Designing a minibinder against endolysin

The target is endolysin: MEVSQKGQQALEVMEGFSAKAYLDVAGVPTIGFGDTSVRARKVKMGDTTTLEAAKAELALDLHDFKSGVEKYLAKAVKGTTQNQFDALVIFAYNVGLTNFASSSVLRNHLAGDFEAAAKSFALWNKITVKGKKVVSKGLVNRRAKEIEIYLHSNYGV

The starting binder is: DDVEEFRRRMREADARGDLDEALEAFRERLRRLGDGSPVARRAAGEDPLMVFARFLRRHFPRLHQRLFQ

This is the structural model for those sequences.
Amino acid sequence: MEVSQKGQQALEVMEGFSAKAYLDVAGVPTIGFGDTSVRARKVKMGDTTTLEAAKAELALDLHDFKSGVEKYLAKAVKGTTQNQFDALVIFAYNVGLTNFASSSVLRNHLAGDFEAAAKSFALWNKITVKGKKVVSKGLVNRRAKEIEIYLHSNYGV
Amino acid sequence: DDVEEFRRRMREADARGDLDEALEAFRERLRRLGDGSPVARRAAGEDPLMVFARFLRRHFPRLHQRLFQ
Repeated sequence: MEVSQKGQQALEVMEGFSAKAYLDVAGVPTIGFGDTSVRARKVKMGDTTTLEAAKAELALDLHDFKSGVEKYLAKAVKGTTQNQFDALVIFAYNVGLTNFASSSVLRNHLAGDFEAAAKSFALWNKITVKGKKVVSKGLVNRRAKEIEIYLHSNYGV
Repeated sequence: DDVEEFRRRMREADARGDLDEALEAFRERLRRLGDGSPVARRAAGEDPLMVFARFLRRHFPRLHQRLFQ
């Protein structure tokens, strides 16, 4: 199963695009959807890219995440729709495959409880700051977009 | 030089799994970069914790995993 064109477009909006190289917080030249190298060459200040070229780089990154998600889906008792797959990959891209694999999102999806799976996305809206879990408004908003894809095929693109 | 000190603090925090030190270093780096920096303006224009999360995903995957735990 592949991430749909709409699924990738939704992720692109969430990640943000830069046509011109910029320095990240660590002083590393960065371009496109967060690339520090393109076709095995390090990004340099002054470099430019197109949306089309940056989309190709993101698709390569997504290949690992789509593969990492897909390996669990043979166990899904009610199968997996395209919009559900897209939402699961977008979620895993954000939280990482290790966190995805242990999540109640995956567990409820595999059990065929799609309402519980959707609700479980919202549990991933906190980060740890000084030993306390703090709600991030950015994560709340991102989870809501992922839920709209998962339940309603609403990609917002 | 500020960027090399930041990089060292991040590497040391990563080695210890110290997410609080990583976040402190990140916030201080943003403050030192100031309003004129594109990355500081981006952090001010969206949730700075989302900027931090994307930074960790790119450079420090072990710290990134801990961010959500």

All structures and mutational effects here are inferred from computational predictions, not measured.

Round 1. The binder receives p.Arg7Gln + p.Arg57Met. Arg7, in helix 1, hydrogen-bonds to the backbone of target Ala26, while Arg57, in helix 4, forms a salt bridge with target Glu15 and rests on Tyr93. Modeling suggests that the binder loses affinity, so the starting design remains the current lead. Gln7 keeps the backbone bond, but Met57 only grazes target Tyr93 and Gly96. Losing its charge is the likely cost, even though binder Arg54 takes up a salt bridge with Glu15.

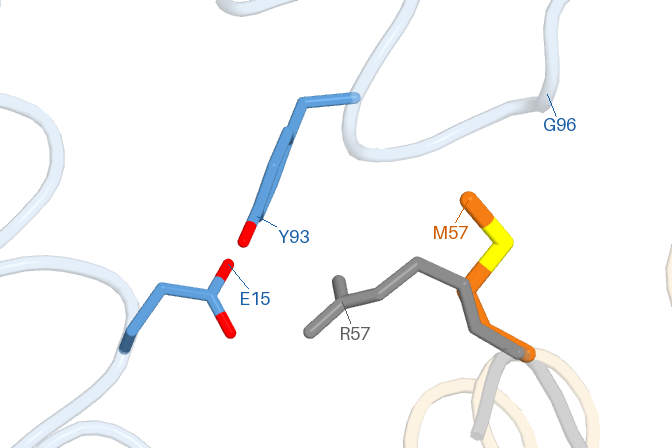
Position 57 in p.Arg57Met, with the old side chain gray, the new one orange, and target Glu15, Tyr93 and Gly96 blue. The close-ups each come from a single predicted structure, whose polar contacts are dashed; only those that persist from model to model count as bonds in the text.

Round 2. Next is p.Asp20Glu + p.Phe26Met + p.Arg29Lys + p.Arg42Ala. In helix 2, Asp20 bonds to the backbone of target Lys130, and Phe26 and Arg29 contact target Val25, Arg29 also bonding to its backbone. Arg42 hydrogen-bonds to target Tyr22. This combination is notable because it sharply impairs predicted binding. Glu20 adds a bond to target Gly131 and Met26 still meets Val25, but both arginine hydrogen bonds vanish. A looser hold around Val25 may contribute.

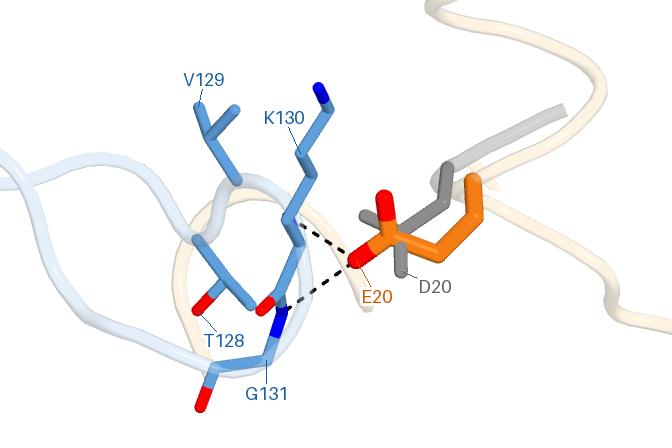
Binder p.Asp20Glu beside target Thr128, Val129, Lys130 and Gly131.

Round 3. Consider p.Phe6Tyr + p.Asp47Leu + p.Leu67Lys + p.Gln69Glu. Phe6 covers target Val25 and Ala26, and Asp47, in a loop, hydrogen-bonds to target Ser136 and the backbone of Lys137 and Gly138. Near the binder's C-terminus, Leu67 meets target Ile127 and pairs backbones with Thr128, while Gln69 bonds to target Asn99. Following these mutations, predicted binding is greatly reduced. The model cannot place the binder reliably, so the cause is uncertain, although leucine cannot make aspartate's side-chain hydrogen bonds.

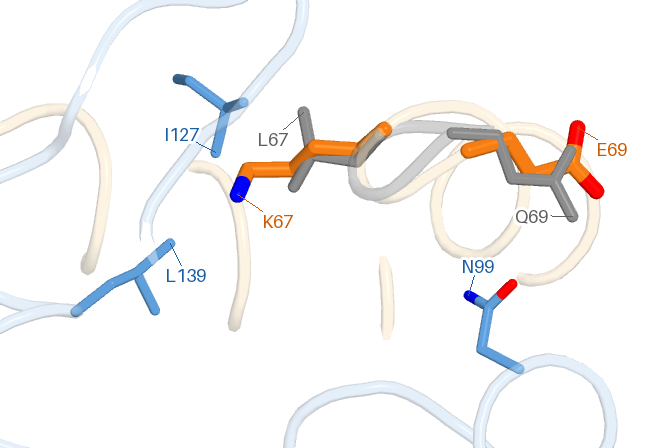
Binder p.Leu67Lys + p.Gln69Glu with target Asn99, Ile127 and Leu139.

Round 4. In p.Arg7Gln + p.Asp20Glu + p.Arg54His + p.Arg57Gln, the old residues bond to target Ala26 and Lys130, brush Met14 and Glu15, and form the Glu15 salt bridge, respectively. In simulations, this variant is predicted to bind far less favorably than the current lead. Gln7 keeps its bond, Glu20 loses its own, and His54 makes only glancing contact. Gln57 bonds to the backbone of target Tyr93, but neither 54 nor 57 now offers Glu15 a full positive charge, which probably matters.

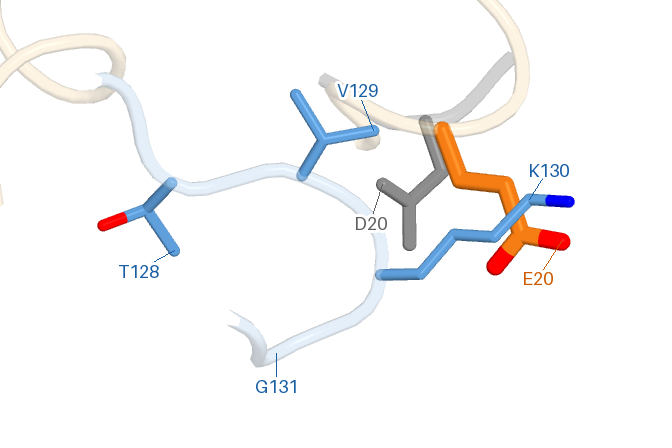
Binder p.Asp20Glu near target Thr128 through Gly131.

Round 5. The mutations are p.Leu23Met + p.Arg27Val + p.Arg29Ile + p.Met50Phe. Leu23 touches target Val129, Arg27 has no lasting contact, Arg29 holds target Val25, and Met50, in helix 4, lies on target Gly138 and Leu139. Modeling suggests a large loss of affinity. Met23 and Phe50 keep those partners and Val27 stays clear, but Ile29 scarcely reaches Val25. The missing backbone bond, as in round 2, is one plausible cause.

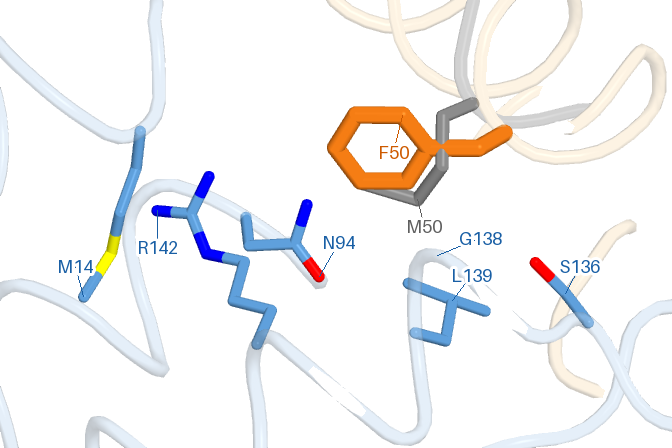
Binder p.Met50Phe among target Met14, Asn94, Ser136, Gly138, Leu139 and Arg142.

Round 6. Now take p.Val3Met + p.Asp20Trp + p.Arg42Trp + p.Phe68Lys. The first three old residues contact target Ala26, Lys130 and Tyr22, respectively, and Phe68, in helix 5, nestles against target Val95, Trp124 and Leu139. This set severely impairs predicted binding. No dependable pose emerges, but placing a charged lysine against that hydrophobic patch is a reasonable suspect.

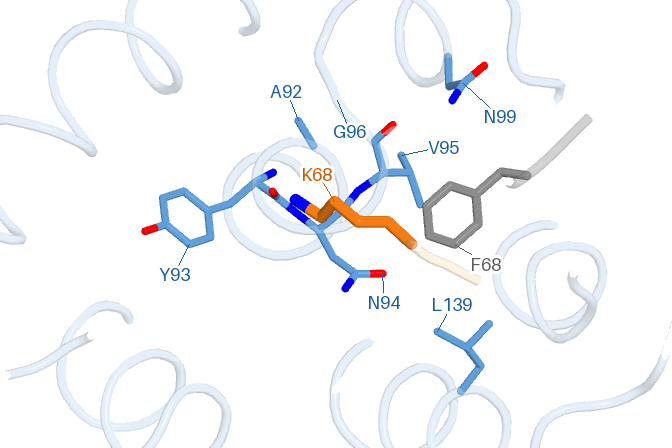
Binder p.Phe68Lys, superimposed on the earlier pose, with target Ala92 through Gly96, Asn99 and Leu139.

Round 7. This round makes p.Phe6Ile + p.Asp47Tyr + p.Leu49Phe + p.Met50Tyr. Phe6 covers target Val25 and Ala26, Leu49 touches target Ile127, and Asp47 and Met50 engage target Ser136 through Leu139. Following the change, modeled binding is much reduced. Phe49 reaches additional valines, and Tyr50 bonds to target Met14 and Arg142. However, Ile6 hardly meets Val25, and Tyr47 loses the aspartate's hydrogen bonds. The new contacts apparently cannot repay these losses.

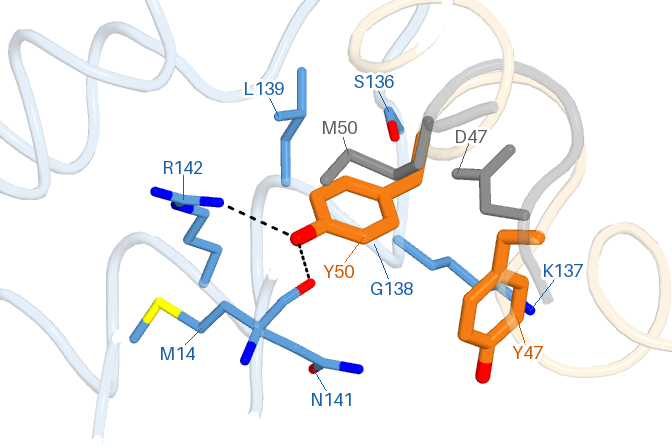
Binder p.Met50Tyr + p.Asp47Tyr with target Met14, Ser136 through Leu139, Asn141 and Arg142.

Round 8. The variant is p.Leu19Gln + p.Leu49Phe + p.Gln65Leu + p.Leu67Ile. Leu19 skims target Thr128, Leu49 and Leu67 touch target Ile127, and Gln65 rests on target Thr98 while its backbone bonds to Asn99. From simulations, it is expected to bind much less favorably than the current lead. Its placement is too uncertain for contacts to explain why.

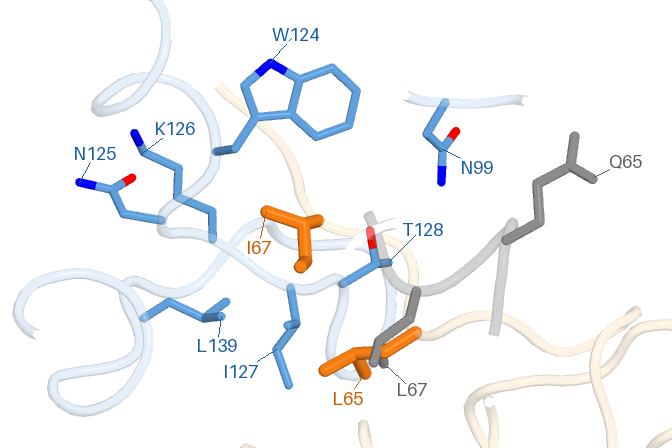
Binder p.Leu67Ile + p.Gln65Leu, overlaid on the earlier pose, with target Asn99, Trp124 through Thr128, and Leu139.

Round 9. Here p.Asp47Glu + p.Leu49Asn alters the residues that bond to target Ser136 through Gly138 and touch Ile127. Modeling suggests that affinity is roughly retained, and the current lead stays. Glu47 preserves the hydrogen bonds, and Asn49 still meets Ile127. A carboxylate of either length seems to suit the target's backbone NH groups here.

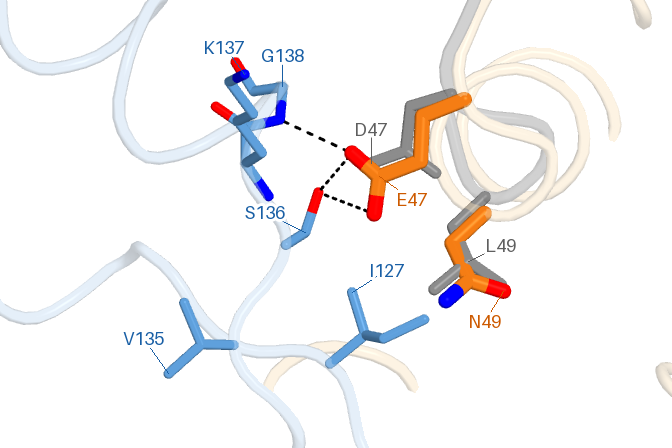
Binder p.Asp47Glu + p.Leu49Asn with target Ile127 and Val135 through Gly138.

Round 10. In p.Arg54Tyr + p.Phe68Asn, Arg54 only skirts target Met14 and Glu15, whereas Phe68 occupies the hydrophobic patch. The pair deserves attention because it strongly impairs predicted binding. Tyr54 gains bonds to target Met14 and Arg142, but Asn68 keeps only Trp124. A small polar group probably leaves target Val95 and Leu139 poorly covered.

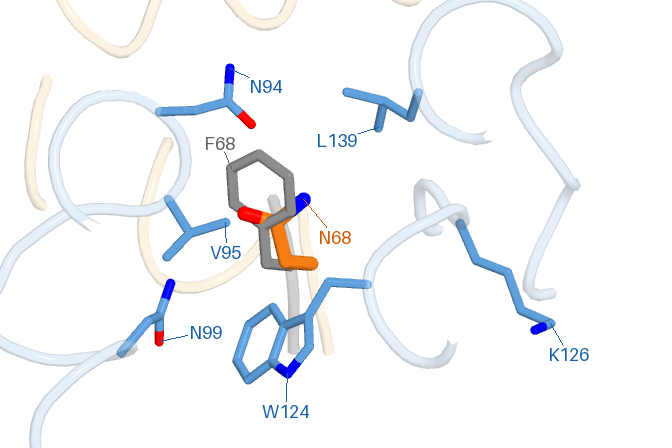
Binder p.Phe68Asn with target Asn94, Val95, Asn99, Trp124, Lys126 and Leu139.

Round 11. Next comes p.Arg29Val + p.Arg58Gln + p.Gln65Thr + p.Leu67Glu, whose old residues contact target Val25, Gly34, Thr98 and Ile127, respectively. Following these mutations, computed binding falls steeply. Without a trustworthy pose the cause is open, though a charge beside nonpolar Ile127 could be costly, as in round 3.

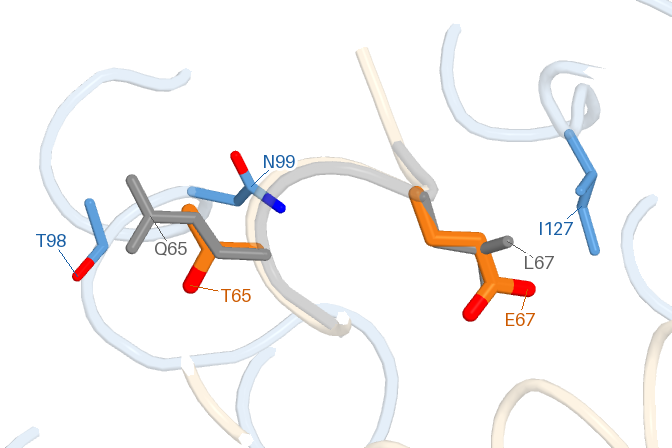
Binder p.Leu67Glu + p.Gln65Thr with target Thr98, Asn99 and Ile127.

Round 12. With p.Met50Glu + p.Gln65Glu, acids replace the residues lying on target Gly138 and Leu139 and on target Thr98. In simulations, the variant is predicted to bind less favorably than the current lead. Glu65 adds a hydrogen bond to Thr98, and Glu50 forms a salt bridge with target Arg142 but leaves Leu139. Stripping water from a carboxylate at 50 may cost more than the bridge returns.

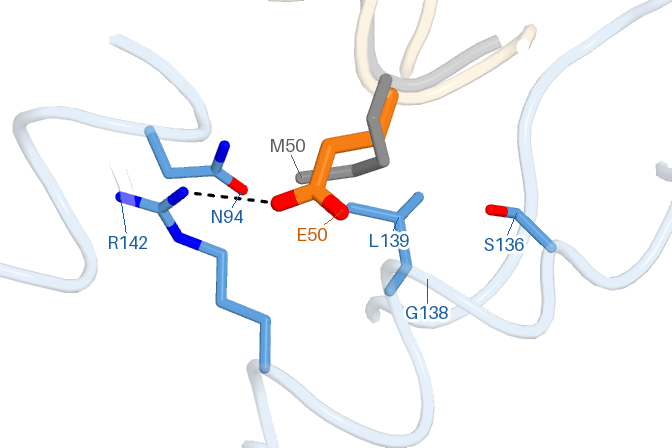
Binder p.Met50Glu with target Asn94, Ser136, Gly138, Leu139 and Arg142.

Round 13. In p.Arg27Phe + p.Val39Met, Arg27 has no stable partner, and Val39, in helix 3, touches target Asp24 and Val25. Modeling suggests about the same affinity, and neither mutation is kept. Phe27 stays off the target, while Met39 additionally reaches target Tyr22. Both positions appear tolerant.

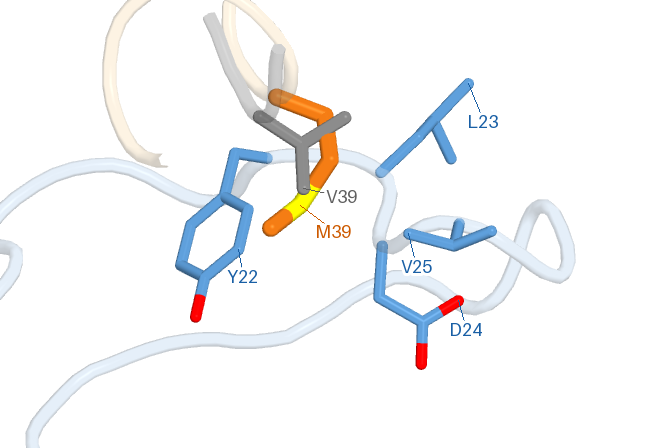
Binder p.Val39Met with target Tyr22 through Val25.

Round 14. Consider p.Ala53Val + p.Gln65Glu. Ala53, in helix 4, makes no regular contact, and Gln65 meets target Thr98 and Asn99. The pair merits a look because it improves predicted binding, and it becomes the current lead. Val53 grazes target Asn94, Glu65 keeps the glutamine's contacts, and binder Leu49 gains target Ser136, while binder Arg42 releases Tyr22. These small shifts do not clearly explain the gain, though Glu65's presence here points toward Glu50 as the liability in round 12.

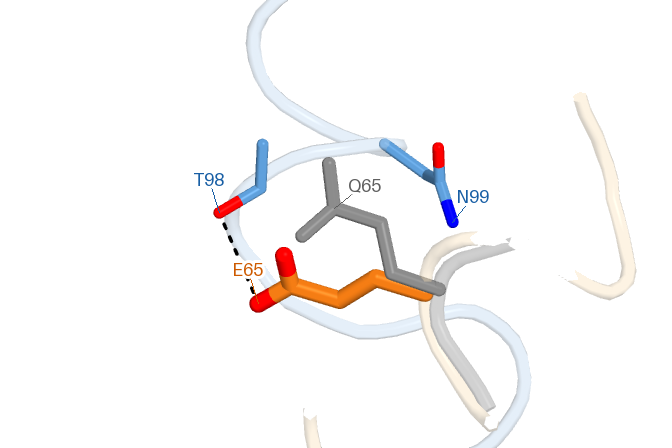
Binder p.Gln65Glu with target Thr98 and Asn99.

Round 15. The new lead receives p.Arg7Phe + p.Asp20Arg + p.Met50Ala + p.His64Tyr. Arg7, Asp20 and His64 bond to the backbones of target Ala26, Lys130 and Asn94, respectively, and Met50 covers target Gly138 and Leu139. Following this change, predicted binding is drastically reduced. The pose is unresolved, so no single mutation can be blamed.

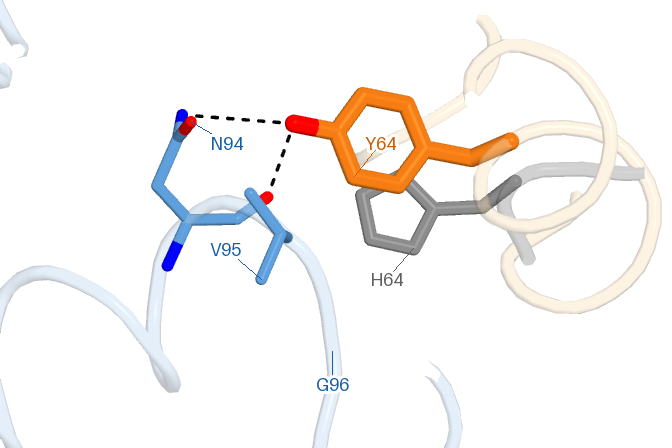
Binder p.His64Tyr with target Asn94, Val95 and Gly96.

Round 16. The set p.Arg7Glu + p.Asp47Tyr + p.Met50Ile + p.Glu65Gln changes residues contacting target Ala26, Ser136 through Gly138, Leu139 and Thr98, respectively. In simulations, its computed binding is far less favorable than that of the current lead. Ile50 and Gln65 keep their partners, but Glu7 barely reaches Ala26, and Tyr47 trades the aspartate's bonds for one to target Asn141. Losing that carboxylate again looks costly.

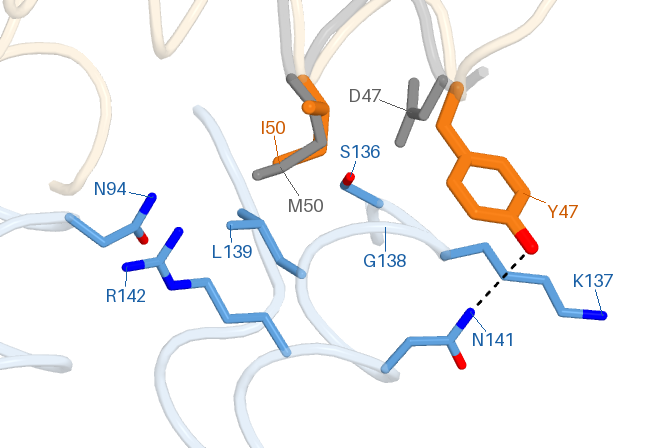
Binder p.Asp47Tyr + p.Met50Ile with target Asn94, Ser136 through Leu139, Asn141 and Arg142.

Round 17. In p.Phe6Asp + p.Phe68Ala, the old rings cover target Val25 and Ala26 and the patch around Trp124. Modeling suggests that affinity drops heavily. Asp6 leaves the target, Ala68 only brushes Trp124, and binder Leu67 loses its backbone bond with target Thr128. The rings likely anchor the binder's two ends.

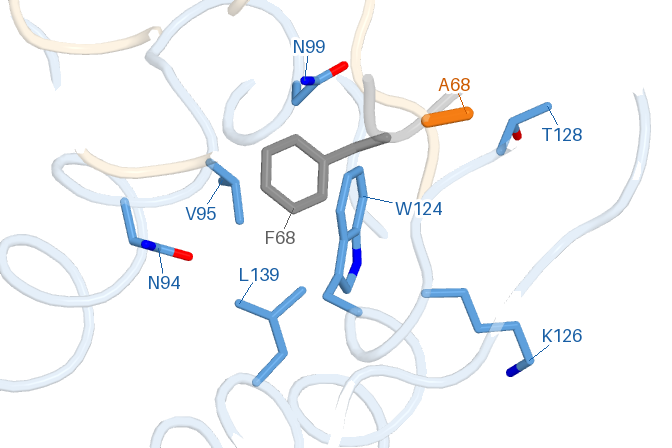
Binder p.Phe68Ala with target Asn94, Val95, Asn99, Trp124, Lys126, Thr128 and Leu139.

Round 18. The mutations are p.Asp20Ala + p.Met50Ala + p.Phe55Tyr + p.Leu67Ala. Asp20 bonds to target Lys130, Met50 covers Gly138 and Leu139, Phe55 meets Val25 and Ala26, and Leu67 contacts Ile127 and Thr128. This set is of interest because it improves predicted binding, becoming the current lead. Ala20 touches Lys130 without the bond, Ala50 keeps Gly138, Tyr55 keeps Val25, and Ala67 keeps both partners. Binder Leu33 now reaches target Val25, and binder Arg58 bonds to the backbone of target Phe33, although binder His59 releases target Asp24. Smaller side chains may let the binder settle better, but no mutation is isolated, and Ala50 was also present in round 15.

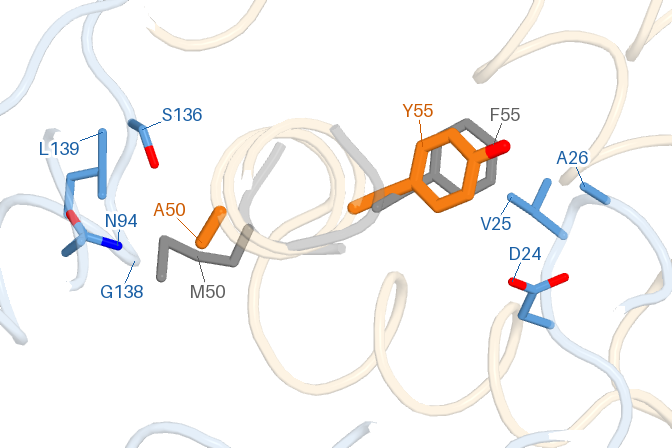
Binder p.Met50Ala + p.Phe55Tyr with target Asp24 through Ala26, Asn94, Ser136, Gly138 and Leu139.

The best predicted design combines the mutations of rounds 14 and 18: DDVEEFRRRMREADARGDLAEALEAFRERLRRLGDGSPVARRAAGEDPLAVFVRYLRRHFPRLHERAFQ

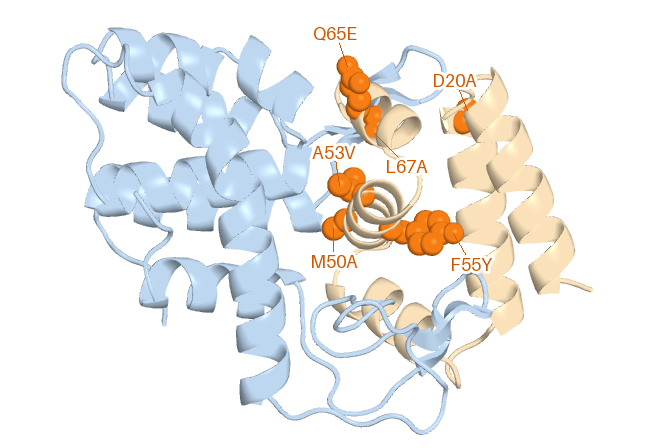
The final complex, with the target pale blue, the binder pale orange, and side chains differing from the start as orange spheres.

The predictions favor a large hydrophobic residue at binder position 68, against target Val95, Trp124 and Leu139. They favor aromatic cover of target Val25 from positions 6, 26 and 55, with Arg7 and Arg29 bonding to the nearby target backbone. Position 47 appears to need a carboxylate for the target segment Ser136 through Gly138, and position 57 a positive charge for target Glu15. The best design also has Val53, Glu65, and alanines at 20, 50 and 67, the last still pairing backbones with target Thr128.

Because mutations were tested in groups, these preferences are inferences. On that basis, the predictions disfavor small or polar residues at 68, loss of the acid at 47 or the arginines at 29 and 57, added bulk at 20 and 50, and charge at 50 or 67.